Target, a putative Se/S carrier protein-like domain-containing protein from Lactobacillaceae (possibly a single domain of it): MAQTFGLMTFKTTHEAISIKELLKQYPDYTSSIISTPGSISAGCGMSVRFNYQKKAEILDLLTKKGLQYQAIYKGNRVGVKSTYQIDQ

Starting binder, a nanobody of 118 residues: EVQLVESGGGLVQPGGSLTLSCAASGFTFDPLLMAWYRQAPGKKRELVAGIFLDGETLYMDSVKGRFTISRDNAKNSVYLQMNSLRAEDTAVYYCAAVFLDGDGPEYWGQGTLVTVSS

Structure prediction before any mutation:
Amino acid sequence: MAQTFGLMTFKTTHEAISIKELLKQYPDYTSSIISTPGSISAGCGMSVRFNYQKKAEILDLLTKKGLQYQAIYKGNRVGVKSTYQIDQ
Amino acid sequence: EVQLVESGGGLVQPGGSLTLSCAASGFTFDPLLMAWYRQAPGKKRELVAGIFLDGETLYMDSVKGRFTISRDNAKNSVYLQMNSLRAEDTAVYYCAAVFLDGDGPEYWGQGTLVTVSS
């Protein structure tokens, strides 16, 4: 079974940490910090994984808090393999 | 001034173990994140492991299960236990600290060399 998730990348470690700490307050977002996958060649090396179905809520919250990210990907995990598609 | 001093690097055989230490000073509150990065000759610096104030950890995939990061806030220190070392782990290892205050910069140590060679 494929598992869909969101992945947020950042230009700086400070951005990644700020958003990680904010999203931690919202358990339903199921956020966690991970090392940026090698197939994604940009950013500071840290990424935030989150509940993709909560993407709109998360983005609205970030806008209200004035927090920035680099890009969002839609991740799909099948077994031990994950693939990523850039998302807008 | 924030200062980070790494130690514990050295020459070790493949399959061996090594513990890196980073002593931090010069701040009034604990950094939100302490992390280890490494840089091999001719390669980009890469994140190896990180540990947050709340104890949450992260690891690059190639070191998961082999490396363990820990921190001791009372001693302002962070450690990297490296087990099952491979030649690919050869690099200069850098300690970093990140604070959650405005545009706060990352702070870096001088690096400690780890060489894994038979």
């Amino acid at each position: 079974m494929a598992q869909t998730f969101g992945l947020m990348t950042f230009k700086t470690t400070h951005e990644a940490i700020s958003i990680k700490e904010l999203l931690k307050q919202y358990p339903d977002y199921t956020s966690s910090i991970i090392s940026t996958p090698g197939s994604i060649s940009a950013g500071c090396g840290m990424s935030v994984r989150f509940n993709y179905q909560k993407k709109a809520e998360i983005l609205d919250l970030l806008t209200k808090k004035g927090l920035q990210y680099q890009a969002i990907y839609k991740g799909n995990r099948v077994g031990v393999k994950s693939t990523y598609q850039i998302d807008q | 001034e924030v200062q980070l001093v790494e130690s514990g690097g050295g020459l070790v055989q493949p399959g061996g173990s090594l513990t890196l230490s980073c002593a931090a000073s010069g701040f009034t509150f604990d950094p939100l994140l302490m992390a280890w990065y490494r840089q091999a000759p001719g390669k980009k610096r890469e994140l190896v492991a990180g540990i947050f104030l709340d104890g949450e950890t992260l690891y690059m995939d190639s070191v998961k299960g082999r490396f363990t990061i820990s921190r001791d806030n009372a001693k302002n220190s962070v450690y990297l236990q490296m087990n099952s070392l491979r030649a690919e782990d050869t690099a200069v290892y850098y300690c970093a600290a990140v604070f959650l205050d405005g545009d706060g910069p990352e702070y870096w140590g001088q690096g400690t060399l780890v060489t894994v060679s038979s």

The site spans a helix of the target (Thr13 to Lys24), a strand (Ser32 to Ser35), and the loop that leads from that strand to Met46. Numbering is sequential along each chain and follows no antibody scheme. All structures and outcomes described here are computed predictions, plausible but not confirmed by measurement.

In the starting design, binder Leu32, Leu33, Phe52 and Val98 gather around target Ile17, and binder Phe52 and Leu58 meet target Ile33. Binder Asp54 and Glu56 form salt bridges with target Lys24 and Lys20, respectively. Each design is made from the running best and compared with it, and mutations are carried forward only when it ranks better.

The first design changes Val98 to Ala and Glu106 to Ile, both in CDR3, and ranks about the same as the start. Val98 rests against target Thr13 and Ile17, which the shorter alanine only grazes. Ile106 replaces a hydrogen bond to Thr13 with nonpolar contact, and binder Leu33 loses its contact with Ile17. The mutations may each matter little, or they may offset one another.

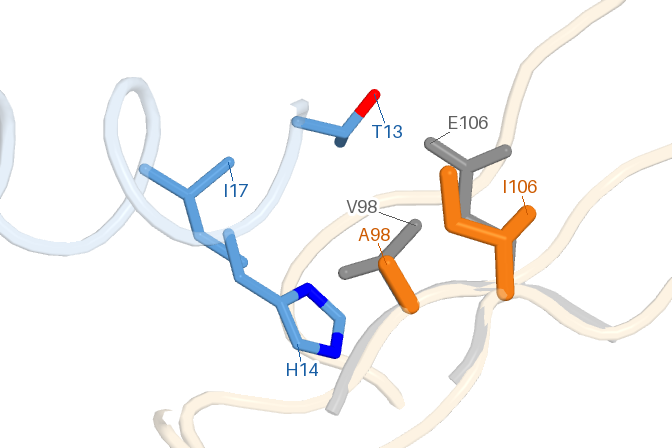
Val98 to Ala and Glu106 to Ile beside target Thr13, His14 and Ile17, with old side chains gray, new ones orange and target residues blue. Each close-up shows one of several predicted models, with close polar atoms joined by dashes; the description keeps to bonds found in a majority of the models.

Phe52 to Leu, in CDR2, ranks better and becomes the running best. The phenylalanine touches target Ile17, Lys20 and Ile33, whereas leucine keeps only Ile33. However, binder Glu56 now lies against target Ile33 and hydrogen bonds to its backbone, and binder Leu58 reaches Ile34. The smaller side chain may let CDR2 settle closer to the strand.

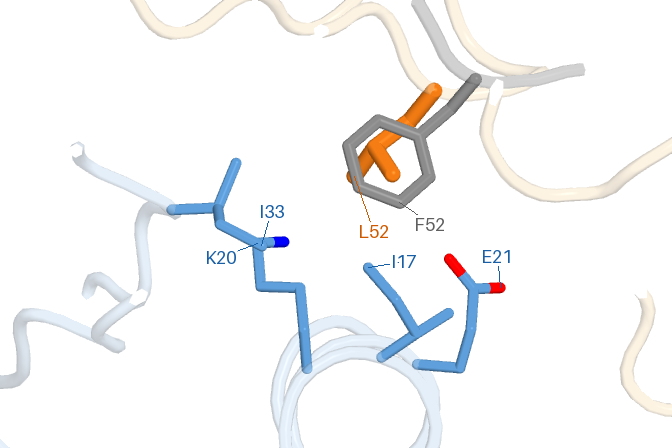
Phe52 to Leu, with target Ile17, Lys20, Glu21 and Ile33.

With Glu56 to Met in CDR2, the design ranks far worse. Glutamate pairs with target Lys20 and hydrogen bonds to the backbone of target Ile33, roles that an uncharged, largely nonpolar methionine is ill suited to fill. Their loss is a likely cause, although the variant cannot be placed reliably on the target.

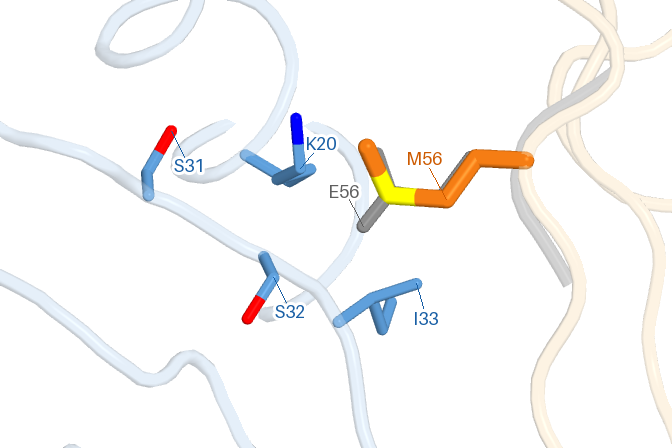
Glu56 to Met, laid onto the earlier design's pose, with target Lys20, Ser31, Ser32 and Ile33.

Returning Leu52 to Phe while changing Leu58 to Tyr gives a design that ranks worse. Both CDR2 leucines lie against target Ile33, and Leu58 also meets Ile34. Aromatic rings may crowd this surface, but the variant's position is uncertain and the effects of the two mutations are not separated.

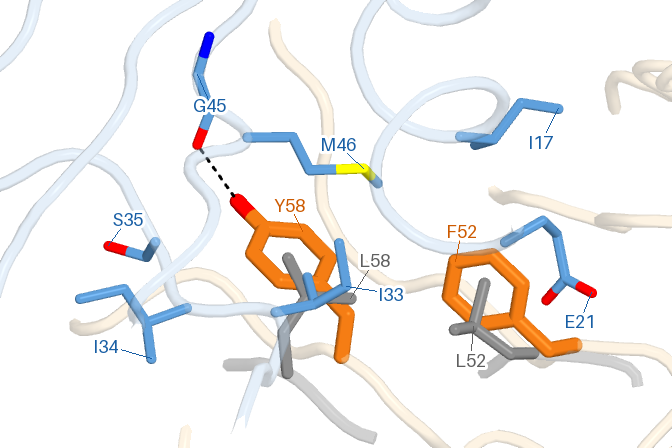
Leu52 to Phe and Leu58 to Tyr, with target residues including Ile17, Ile33, Ile34 and Met46.

Phe99 to Asn, in CDR3, leaves the ranking essentially unchanged. Either residue only brushes target His14, though binder Leu100 gains contact with that histidine in the variant. Tolerance of so different a side chain suggests that the ring contributes little to the interface.

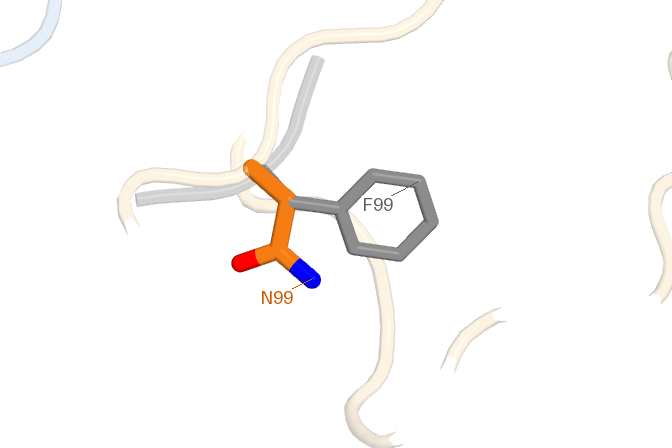
Phe99 to Asn, with no target residue near enough to be drawn.

Changing binder Leu33 to Ile, in CDR1, ranks worse. Both isomers sit against target Ile17 and Met46, so the contacts do not explain the drop. Branching nearer the backbone may fit this hydrophobic patch less well.

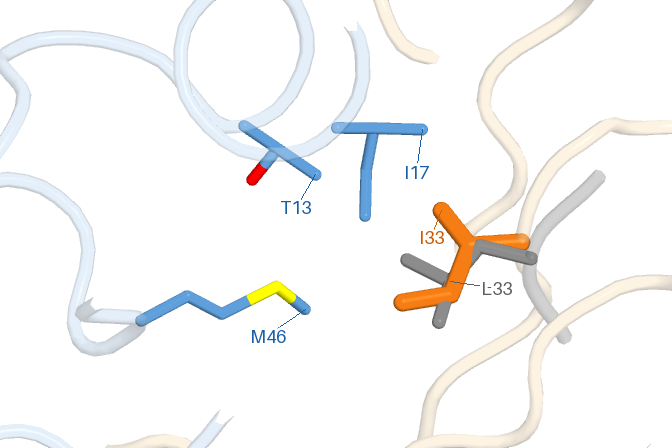
Binder Leu33 to Ile, with target Thr13, Ile17 and Met46.

The design carrying Glu106 to Phe ranks about level with the running best. The ring preserves this CDR3 position's contact with target Thr13 but gives up the hydrogen bond. In this background, the bond appears dispensable or replaceable by nonpolar contact.

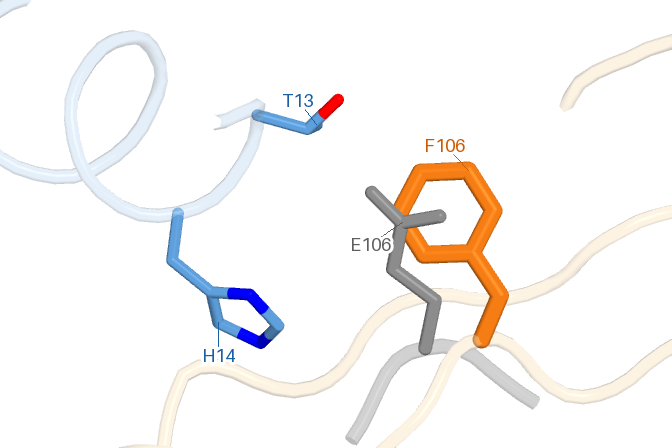
Glu106 to Phe, with target Thr13 and His14.

Binder Leu33 to Arg ranks far worse. Leucine lies against target Ile17 and Met46, and the arginine variant has no dependable modelled arrangement on the target. Burying a long, charged side chain among these nonpolar residues would probably cost it its hydration without supplying a partner for the charge.

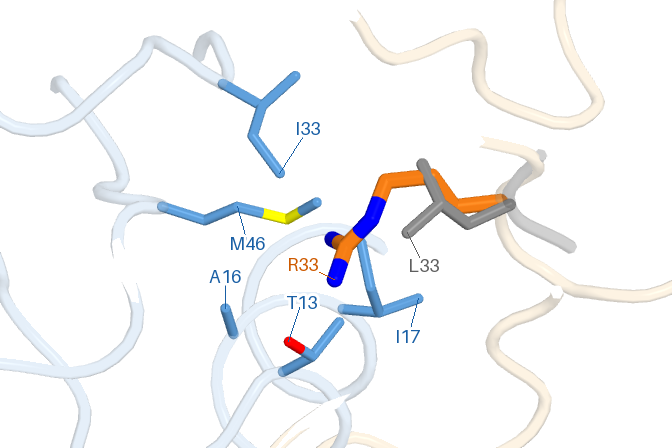
Binder Leu33 to Arg, laid onto the earlier design's pose, with target Thr13, Ala16, Ile17, Ile33 and Met46.

Mutating Leu52 to Ile produces a design that ranks worse. Leucine contacts target Ile33 on the strand, whereas isoleucine contacts Ile17 on the helix. Phenylalanine also reaches Ile17 and also ranks below leucine, so the position seems to depend on a particular fit against the strand more than on hydrophobicity alone.

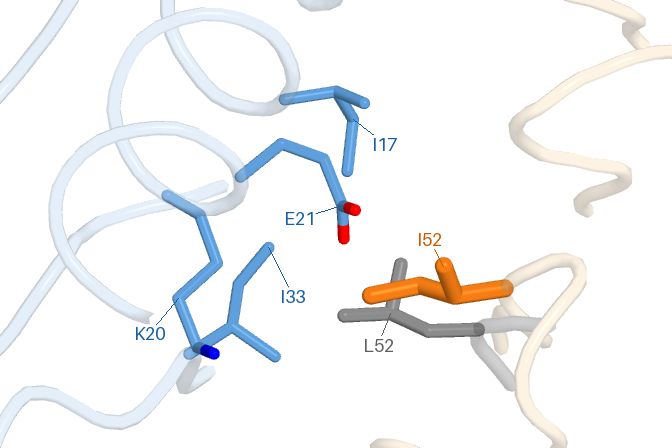
Leu52 to Ile, with target Ile17, Lys20, Glu21 and Ile33.

Asp54 to Ser in CDR2, combined with Leu100 to Gly in CDR3, ranks worse. Aspartate forms the salt bridge with target Lys24, and leucine covers target Ser18 and Glu21. The new contacts are too uncertain to describe. Serine lacks the charge and glycine the side chain, so either loss, or both, could be responsible.

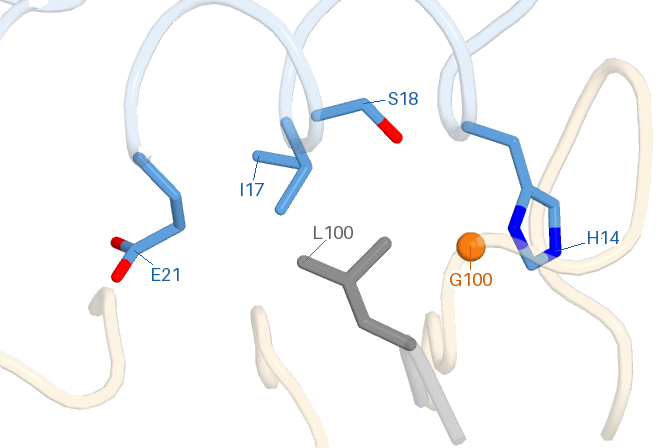
Leu100 to Gly, laid onto the earlier design's pose, with target His14, Ile17, Ser18 and Glu21.

As a single mutation, Leu100 to His ranks worse. Contact with target Ser18 and Glu21 gives way to a hydrogen bond from the residue's backbone to target His14, and binder Val98 loses its contact with His14. The new bond apparently does not make up for an aliphatic side chain lying along the helix.

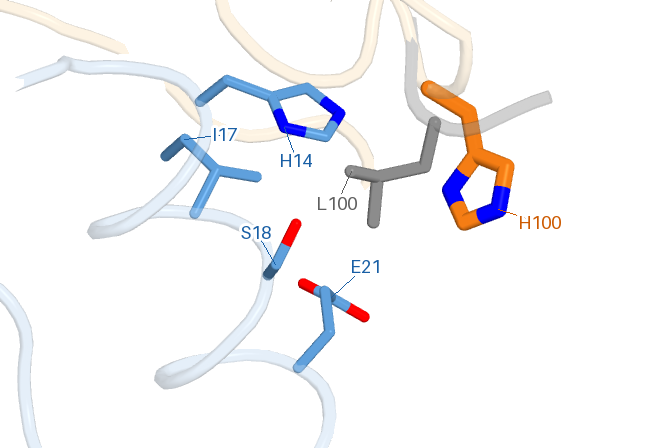
Leu100 to His, with target His14, Ile17, Ser18 and Glu21.

A design pairing Tyr59 to Arg in CDR2 with Gly104 to Ile in CDR3 ranks worse. Position 59 only skims target Ser35 before and after. The backbone of Gly104 hydrogen bonds to target His14, whereas Ile104 makes no consistent contact, and His14 now meets binder Pro105 in place of Val98. This suggests a shift in CDR3, although neither mutation can be singled out.

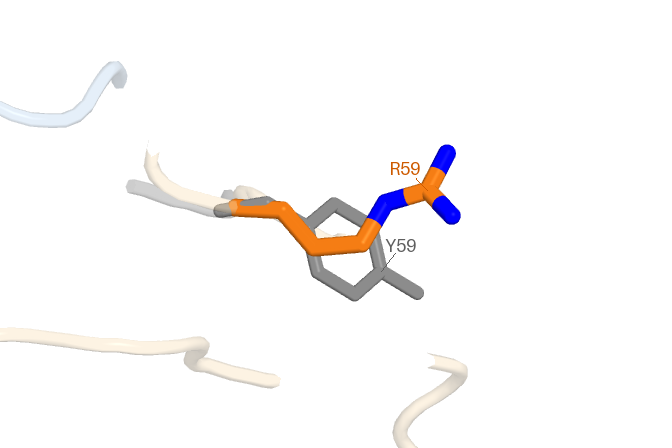
Tyr59 to Arg, with no target residue within drawing range.

Leu58 to Pro, in CDR2, ranks better and is carried forward. Proline keeps the contact with target Ile33 and releases Ile34. In the binder framework, Lys44 now meets target Ser41, Met60 meets Ser35, and the backbone of Leu47 hydrogen bonds to Ser35. These gains appear to outweigh the loss of binder Glu56's interactions with target Ile33 and of a hydrogen bond from binder Glu106 to Thr13. The compact ring may allow the framework to approach more closely.

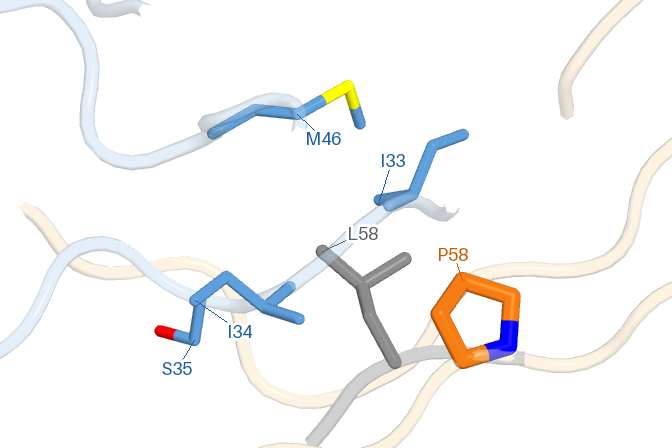
Leu58 to Pro, with target Ile33, Ile34, Ser35 and Met46.

Together, Gly104 to Asn and Glu106 to Gln rank far worse. In the running best, Glu106 rests on target Thr13 and hydrogen bonds to the backbone of Thr13 and His14, while glutamine keeps only the bond to His14. Asn104 loses glycine's glancing contact with His14, which binder Pro105 now meets. Binder Met60 and Leu100 also part from target Ser35 and Glu21, respectively. A carboxylate suits the exposed backbone amides at the start of a helix, but the earlier tolerance of Ile and Phe at 106 cautions against blaming the lost charge alone.

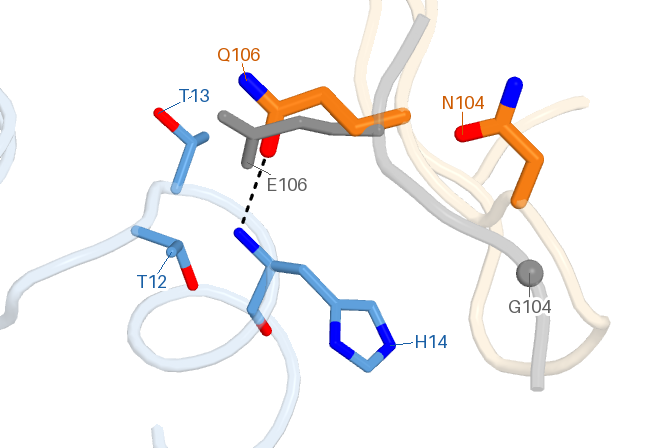
Gly104 to Asn and Glu106 to Gln, with target Thr12, Thr13 and His14.

With Phe99 to Ile and Pro105 to Gly, both in CDR3, the design ranks better and becomes the running best. Position 99 loses a backbone hydrogen bond to target His14, and position 105 previously had no stable contact. Both new residues touch His14 only lightly. Elsewhere, binder Leu100 gains target Ile17, and Glu56 recovers its bond to the backbone of target Ile33. The benefit may be indirect, through loop shape, and cannot be assigned to either mutation.

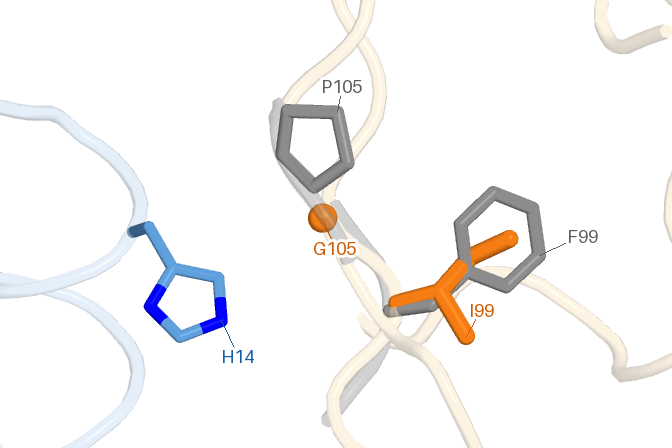
Phe99 to Ile and Pro105 to Gly, with target His14.

Shortening binder Leu32 to Val, in CDR1, ranks better, and the mutation is kept. Both residues contact target Ile17 and Glu21, so the contacts leave the gain unexplained. Valine may simply sit against the helix with less crowding.

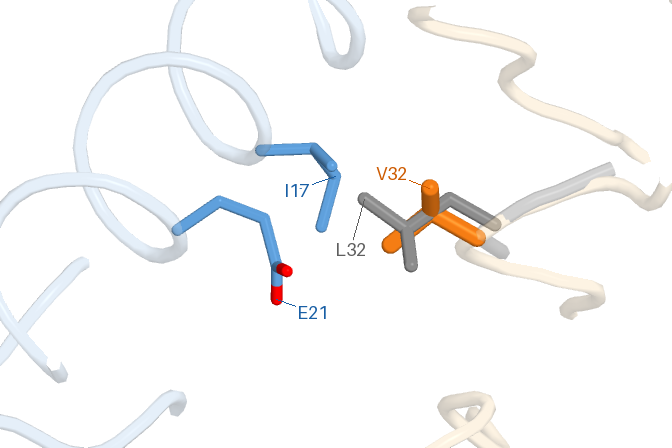
Binder Leu32 to Val, with target Ile17 and Glu21.

Gly104 to Leu makes no appreciable difference to the ranking, and glycine stays. Both residues are at the margin of contact with target His14. The added bulk seems to be accommodated without contributing to the interface.

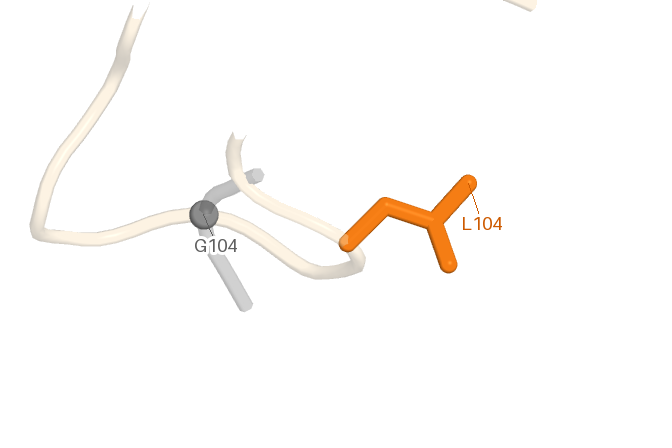
Gly104 to Leu, with the old binder laid onto the new pose and no target residue close enough to be drawn.

The design with Pro58 to Tyr ranks worse. Tyrosine still contacts target Ile33, but binder Glu56 loses its hydrogen bond to that residue's backbone. Binder Asp54 is no longer close to the like-charged target Glu21, a relief that is apparently insufficient. Since leucine also ranks below proline, a compact residue seems to fit best here.

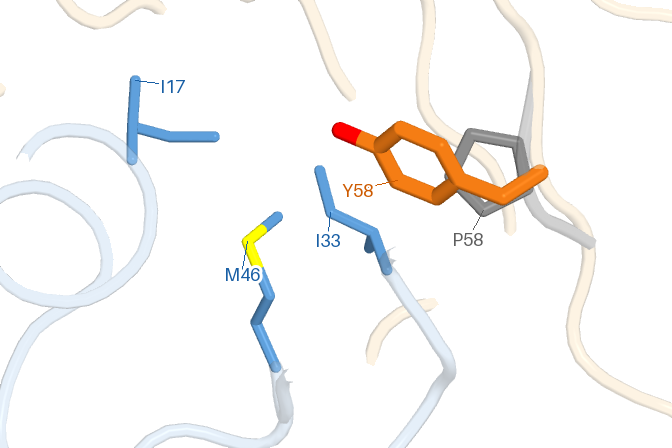
Pro58 to Tyr, with target Ile17, Ile33 and Met46.

The best design overall carries Leu32 to Val, Phe52 to Leu, Leu58 to Pro, Phe99 to Ile and Pro105 to Gly. It ranks far better than the start, and its interface is predicted with confidence.

Final binder: EVQLVESGGGLVQPGGSLTLSCAASGFTFDPVLMAWYRQAPGKKRELVAGILLDGETPYMDSVKGRFTISRDNAKNSVYLQMNSLRAEDTAVYYCAAVILDGDGGEYWGQGTLVTVSS

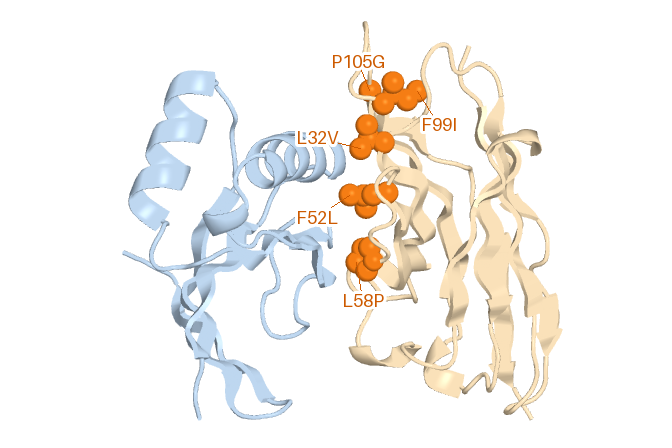
The whole final complex, with the target pale blue, the binder pale orange and the side chains that differ from the start as orange spheres.

Against this target, the predictions favor modestly sized nonpolar side chains over the patch formed by target Ile17, Ile33 and Met46. On the binder, these are Val32, Leu33, Leu52 and Pro58, with Val98 and Leu100 along the target helix. Shape matters as well as hydrophobicity, since isoleucine ranks below leucine at both 33 and 52.

Around this core, the favored design places Glu56 by target Lys20 and the strand backbone, Asp54 by target Lys24, and Glu106 at the start of the helix. The evidence is strongest for Glu56, as Asp54 is changed only in a pair and position 106 accepts hydrophobic residues in earlier backgrounds. Binder framework residues extend the modelled interface, though none is mutated here: Tyr37 meets target Thr13 and Gly45, Lys44 meets the loop at Pro37, Ile40 and Ser41, and Leu47 and Met60 meet Ser35. In CDR3, Ile99 and Gly105 are favored as a pair despite little direct contact.

The predictions argue most strongly against arginine at binder position 33, methionine in place of the acid at 56, and the combination of Asn104 with Gln106. They also disfavor aromatic bulk at 52 or 58 and giving up the leucine at 100.